The target is a DGC domain protein from Colwelliaceae.

Target sequence: MSNVHKLSKIISDEKNCKPIVYSCSGCSNLAQMAHNISLTLDGDGIAEMSCVAGVVGKIEPIMAMANSGRPIIAIDGCALGCTKACLDKSGIKTDHYFKISDLGFEKRDKWDDSLTENTVAMKSVYASLIEAGIGFTQ

Starting nanobody, numbered sequentially: EVQLVESGGGLVQPGGSLRLSCAASGGTFSIKAMGWFRQAPGKEREFVAAIFLRSGIPAYADSVKGRFTISADNSKNTAYLQMNSLKPEDTAVYYCAKRDASNRVDWGQGTLVTVSS

In silico complex, binder last:
Amino acid sequence: MSNVHKLSKIISDEKNCKPIVYSCSGCSNLAQMAHNISLTLDGDGIAEMSCVAGVVGKIEPIMAMANSGRPIIAIDGCALGCTKACLDKSGIKTDHYFKISDLGFEKRDKWDDSLTENTVAMKSVYASLIEAGIGFTQ
Amino acid sequence: EVQLVESGGGLVQPGGSLRLSCAASGGTFSIKAMGWFRQAPGKEREFVAAIFLRSGIPAYADSVKGRFTISADNSKNTAYLQMNSLKPEDTAVYYCAKRDASNRVDWGQGTLVTVSS
Repeated sequence: MSNVHKLSKIISDEKNCKPIVYSCSGCSNLAQMAHNISLTLDGDGIAEMSCVAGVVGKIEPIMAMANSGRPIIAIDGCALGCTKACLDKSGIKTDHYFKISDLGFEKRDKWDDSLTENTVAMKSVYASLIEAGIGFTQ
Repeated sequence: EVQLVESGGGLVQPGGSLRLSCAASGGTFSIKAMGWFRQAPGKEREFVAAIFLRSGIPAYADSVKGRFTISADNSKNTAYLQMNSLKPEDTAVYYCAKRDASNRVDWGQGTLVTVSS
């Protein structure tokens, strides 16, 4: 009896450690990549995607999640760093920050995202997170 | 409930190659990632490689990058680790692991890889 209750609590506590990912909603190819990476991290079970607009708007359930103590991943497309700025202004500390423009890709129209550039960006973010101990065992 | 069956370990000379396989059975469509960890005698278990099954994105430890290649066959719930240019430092018991949708990690029994001149 008591071992089953302890295991249930341990499993619940481990689910609360999954990182939360926020990405920019800009209008460029770089913003599209940032969003695609965030969506892919969620689909792979590495992070839970949440809404930065809800953070800025101080929406109660979104802020409760943002303030949960879970690791925070932020992904910006271009050099403006809008996602990071929104989180900073709302008092949310970012634990892992990625700016896709730092990879050297040119800012282009939203319709002009490259499959090759998306793949490079995706692998770069994944490698960094795995090196930080995120995404598989803890 | 879920079982991981590893194969492909053995003895090989430095510079040689081995291919490990890990087949998951008894599971559902909930497997999110598969990978390998290794443990040498007297050392802690360390990450080697993983592949995320939905995206196909691989991840590697720095010590094996460029020498090892992970791949998966989602239809068979099987992951493969191609190990090339093996060094004595790669000698370890290699454990397959999988992560499911509930973030539970399951481990295989391990397969011994020995790289000896």

Every structure and binding effect here is a computational prediction, not a measurement.

## Candidate 1

We begin with leucine in place of Lys32 in CDR1 and lysine in place of Pro58 in CDR2. Together they are predicted to strengthen binding. The old residues lie against the target's Asp44 and Lys123, respectively; the new ones only graze them. Elsewhere, the binder's Arg54 gains a hydrogen bond to the target's Gly43 backbone. We cannot separate the edits, and both enter the parent, our best design so far.

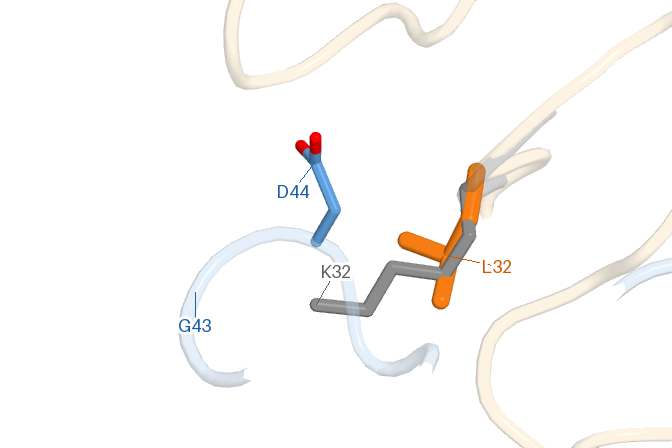
Leucine in place of Lys32 near Gly43 and Asp44, with the old side chain gray, the new orange and target residues blue. Throughout, dashed lines are the polar contacts of just the one model drawn; the text follows the consensus of the predictions, so the two can differ.

## Candidate 2

Once isoleucine is in place of Phe52 in CDR2, predicted affinity is far lower. Phenylalanine rests against the target's Asp44, Ile46, Tyr126 and Ile130, while isoleucine yields no reliable binding model. Perhaps a smaller, branched side chain cannot cover this largely hydrophobic patch. Phe52 stays.

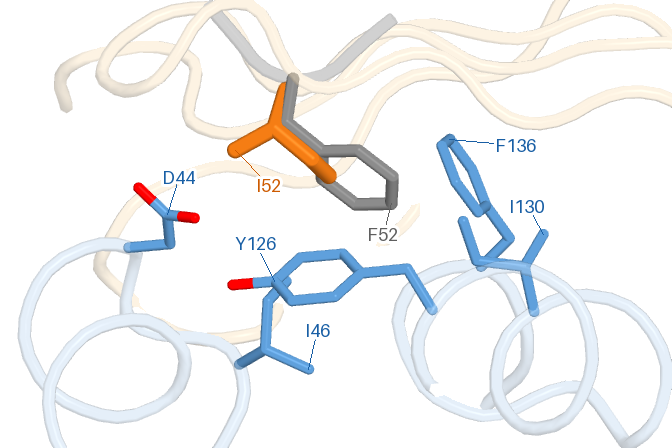
Isoleucine in place of Phe52, with the target's Asp44, Ile46, Tyr126 and Ile130.

## Candidate 3

With proline in place of Val105 in CDR3, the expected effect on affinity is strongly detrimental. Valine touches the target's Phe136; proline also reaches Thr137 and Gln138, but binder contacts with Tyr126 and Glu131 disappear. Proline's rigid backbone may distort the loop, and we keep valine.

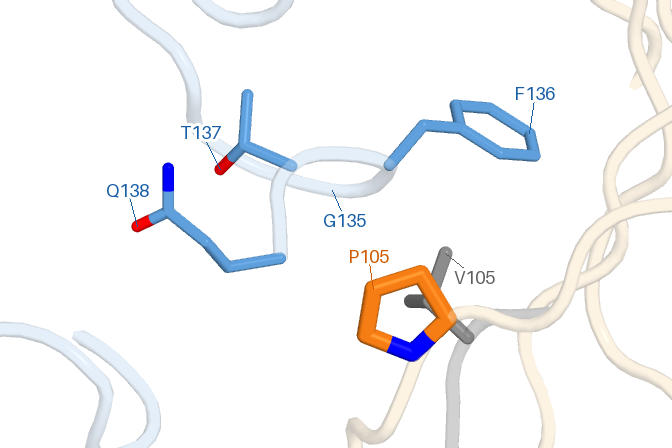
Proline in place of Val105, beside the target's Gly135 through Gln138.

## Candidate 4

Put simply, leucine in place of Ala33 in CDR1, with valine in place of Ala50 in CDR2, makes the modelled binder stick far less tightly. Both positions still touch the target's Phe136, and valine adds Ile130, but contacts with Tyr126, Ala127 and Glu131 go. Either edit could be crowding Phe136. Both alanines remain.

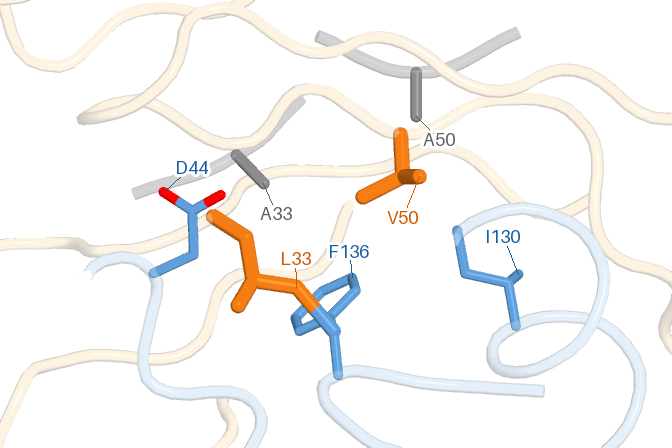
Leucine in place of Ala33 and valine in place of Ala50, with the target's Ile130 and Phe136.

## Candidate 5

Leucine in place of Phe52 greatly weakens predicted binding. As with isoleucine, no dependable complex emerges. Hydrophobicity alone seems insufficient here, which suggests that the flat ring matters. The parent stands.

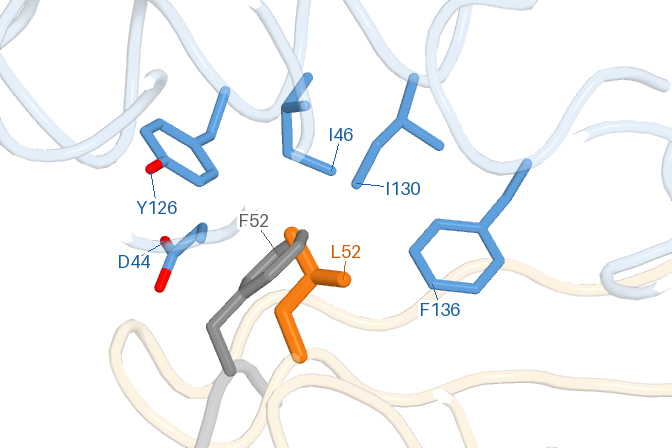
Leucine in place of Phe52, with the target's Ile46, Tyr126, Ile130 and Phe136.

## Candidate 6

Once valine is in place of Ile57 in CDR2, computed affinity is higher. Valine keeps isoleucine's contacts with the target's Met122 and Tyr126, and the binder's Phe52 now reaches the target's Phe136. The shorter side chain may let the loop settle more snugly. This becomes the parent.

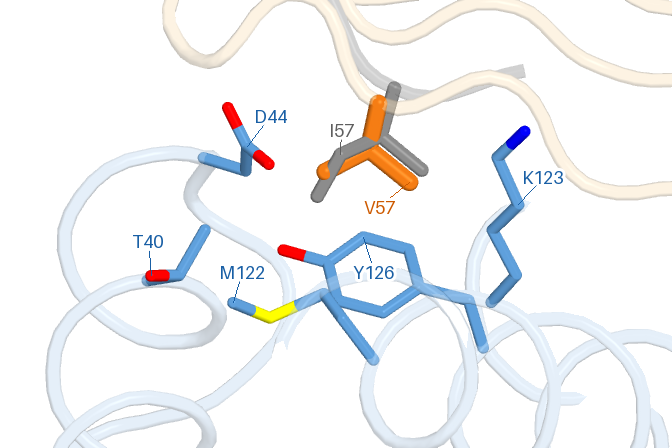
Valine in place of Ile57, near the target's Met122, Lys123 and Tyr126.

## Candidate 7

The predicted effect of tyrosine in place of Asn103 in CDR3 is sharply detrimental. Both residues merely brush the target's Lys18 and Gly45, and the binder's Trp107 loses contact with the target's Phe136. The contacts do not explain so large a drop. We keep asparagine.

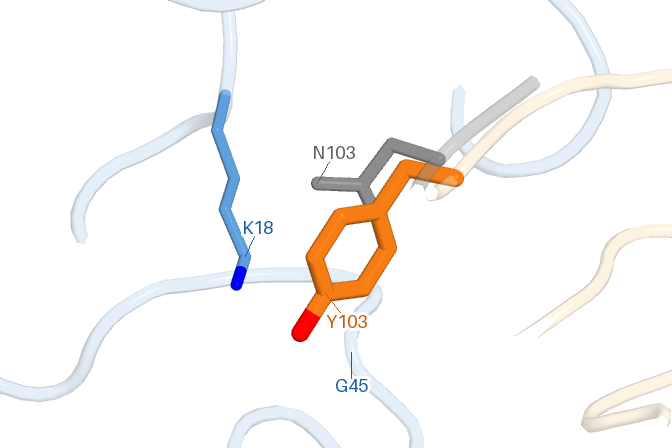
Tyrosine in place of Asn103, with the target's Lys18 and Gly45.

## Candidate 8

Methionine in place of Val57 is expected to make the binder stick less tightly. It adds the target's Lys123 to Met122 and Tyr126, but the binder shifts, and its framework residues Phe37 and Phe47 lose contacts with the target's Ala127, Ile130 and Glu131. Position 57 seems to prefer something compact, so valine stays.

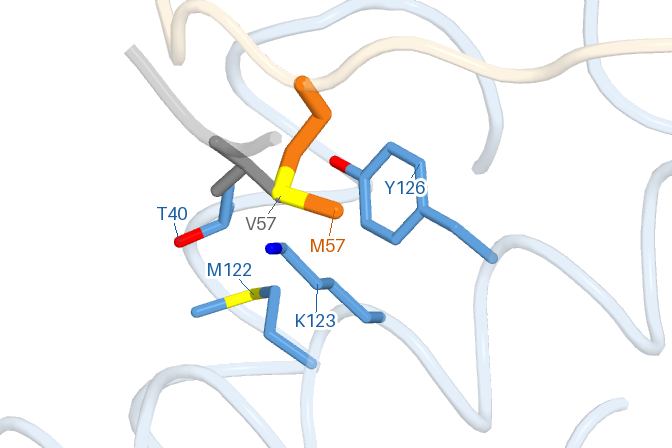
Methionine in place of Val57, with the target's Met122, Lys123 and Tyr126.

## Candidate 9

Valine in place of Gly35 in CDR1 and isoleucine in place of Ala59 in CDR2 together weaken computed binding severely. Valine meets the target's Phe136, which glycine only skims, and isoleucine adds Lys123 and Ile130 to alanine's Tyr126 and Ala127. Yet the binder's Phe37 loses the target's Ile130 and Phe136. Added bulk at either site may hold the framework away. Neither edit is kept.

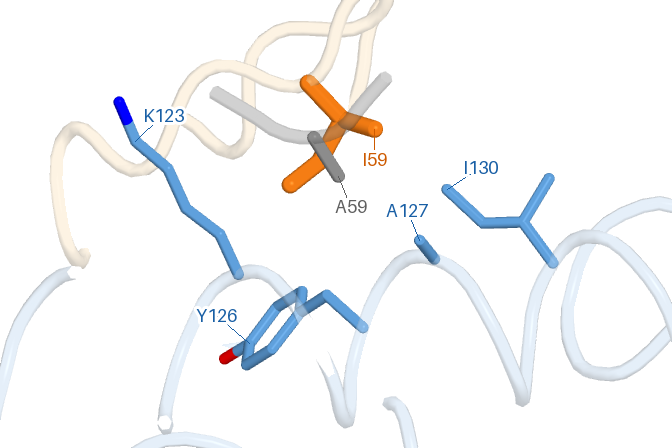
Isoleucine in place of Ala59, with the target's Lys123, Tyr126, Ala127 and Ile130.

## Candidate 10

Once tyrosine is in place of Phe52, modelled affinity is lower. The ring keeps its neighbors except the target's Phe136, and gains a hydrogen bond to the Gly135 backbone. Meanwhile, the binder's Arg99 trades its backbone partners on the target, Gly45 and Gly135, for Phe136. The new hydroxyl may be competing with that arginine. We retain phenylalanine.

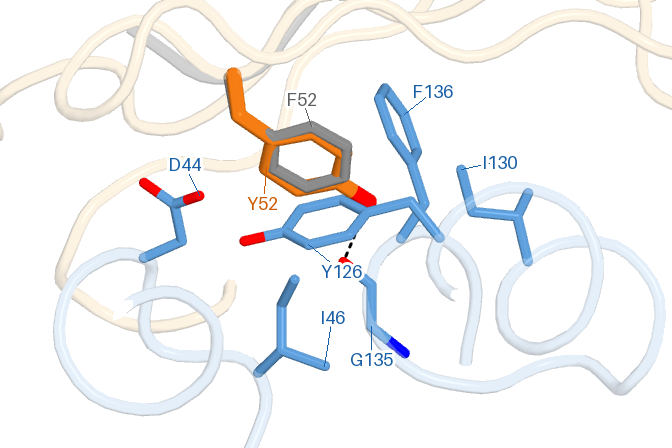
Tyrosine in place of Phe52, with the target's Tyr126, Ile130, Gly135 and Phe136.

## Candidate 11

For glutamate in place of Ser55 in CDR2, the computed effect on affinity is severely detrimental. Serine hydrogen-bonds to the target's Asp44 through both backbone and side chain; with glutamate, no trustworthy arrangement is found. Swapping a small donor for a negative charge beside aspartate probably causes repulsion. Serine remains.

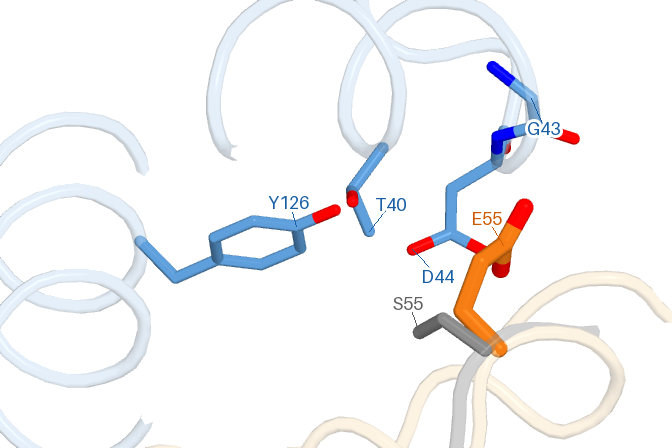
Glutamate in place of Ser55, laid onto the parent's pose near the target's Gly43 and Asp44.

## Candidate 12

Leucine in place of Ala50, with phenylalanine in place of Arg99 in CDR3, is predicted to make the binder stick far less tightly. In the parent, alanine touches the target's Phe136, and arginine hydrogen-bonds to the Gly45 and Gly135 backbones. The candidate cannot be placed reliably. Crowding, lost hydrogen bonds or both could be responsible, and we drop the pair.

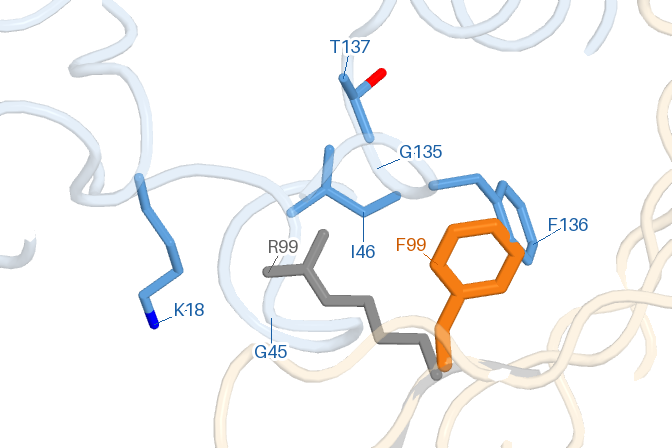
Phenylalanine in place of Arg99, laid onto the parent's pose near the target's Gly45, Gly135 and Phe136.

## Candidate 13

Threonine in place of Val105 strengthens predicted binding. Similar in shape to valine, it keeps contact with the target's Phe136 while hydrogen-bonding to the backbone and side chain of Thr137. The binder's Trp107 also bonds to that backbone. A hydroxyl seems well suited to this polar spot, and we have a new parent.

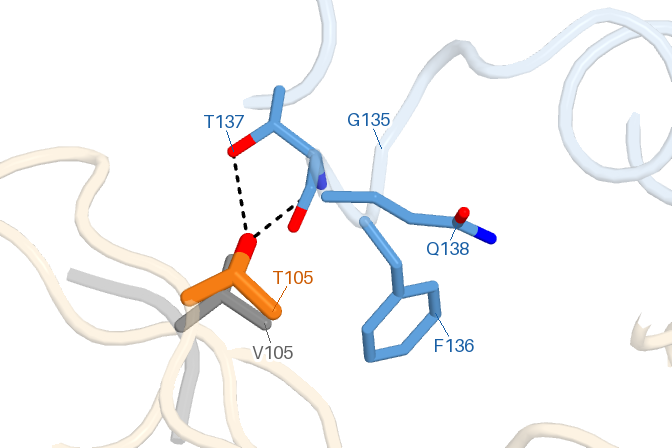
Threonine in place of Val105, with the target's Phe136, Thr137 and Gln138.

## Candidate 14

Once glycine is in place of Leu32, expected affinity is much lower. Leucine hardly meets the target's Asp44 and Gly45, whereas glycine forms a backbone hydrogen bond with Gly43. But the binder shifts, and its Phe37 and Phe47 both lose the target's Ile130. A side chain here may steady the loop, so leucine stays.

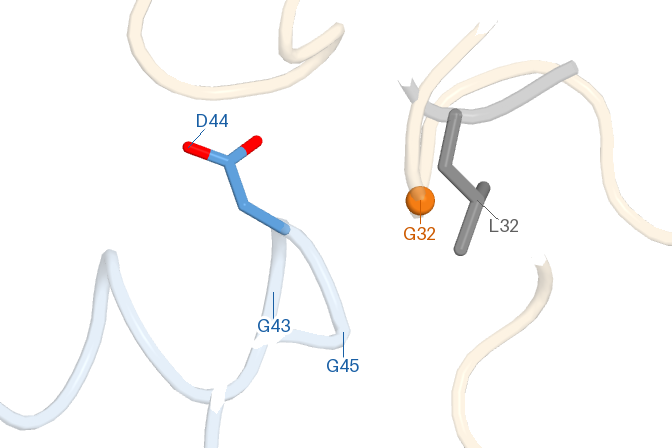
Glycine in place of Leu32, with the target's Gly43, Asp44 and Gly45.

## Candidate 15

With serine in place of Thr105, little or no effect on affinity is expected. Serine still touches the target's Phe136 and Thr137 and keeps the backbone hydrogen bond, losing the one to Thr137's side chain. That second bond appears dispensable. The parent keeps threonine.

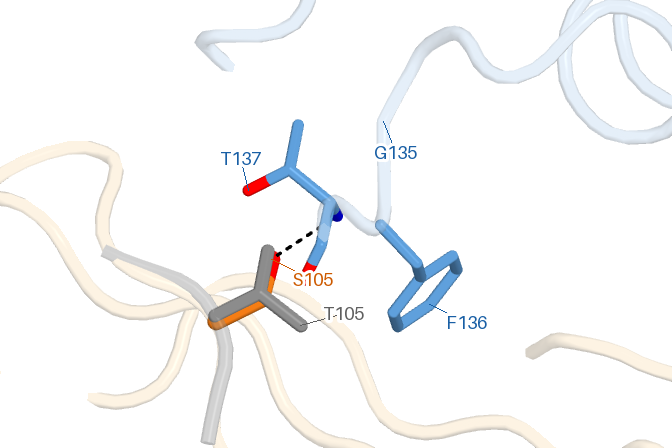
Serine in place of Thr105, with the target's Gly135, Phe136 and Thr137.

## Candidate 16

Put simply, tryptophan in place of Phe52 makes the modelled binder stick less tightly. It retains the target's Asp44, Ile46 and Tyr126, but exchanges Ile130 for Gly135 and Phe136. The larger ring apparently fits less well, though both aromatic replacements cost less than the aliphatic ones. Phe52 stays.

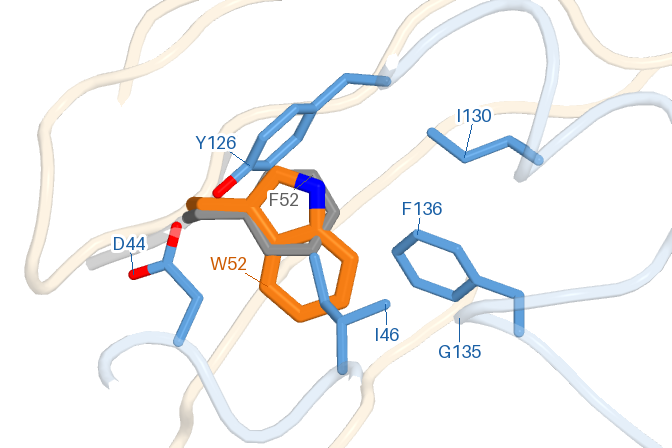
Tryptophan in place of Phe52, with the target's Tyr126, Ile130, Gly135 and Phe136.

## What this target wants

Our best design is candidate 13, carrying Leu32, Val57, Lys58 and Thr105. Its interface is modelled with confidence, and it is predicted to bind far better than the starting nanobody.

Final sequence: EVQLVESGGGLVQPGGSLRLSCAASGGTFSILAMGWFRQAPGKEREFVAAIFLRSGVKAYADSVKGRFTISADNSKNTAYLQMNSLKPEDTAVYYCAKRDASNRTDWGQGTLVTVSS

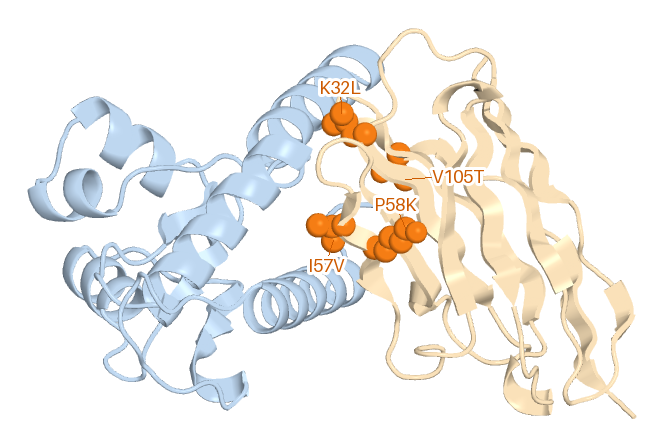
The final complex, with the target pale blue, the binder pale orange and side chains that differ from the start as orange spheres.

The predictions favor a close hydrophobic fit around the target's Tyr126, Ile130 and Phe136. On the binder, that means phenylalanine at 52, compact valine at 57, and framework Phe37 and Phe47 seated against the helix bearing Ile130. Small residues at 33, 35, 50 and 59 look preferable, though these were only enlarged in paired edits.

Around that core, the models favor well-placed hydrogen bonds: the binder's Ser55 to the target's Asp44, Arg99 to the Gly45 and Gly135 backbones, and threonine or serine at 105 to the Thr137 backbone.

They argue against an acidic residue at binder position 55, glycine at 32, tyrosine at 103, proline at 105, and extra bulk that gains local contacts while pulling the framework off the target.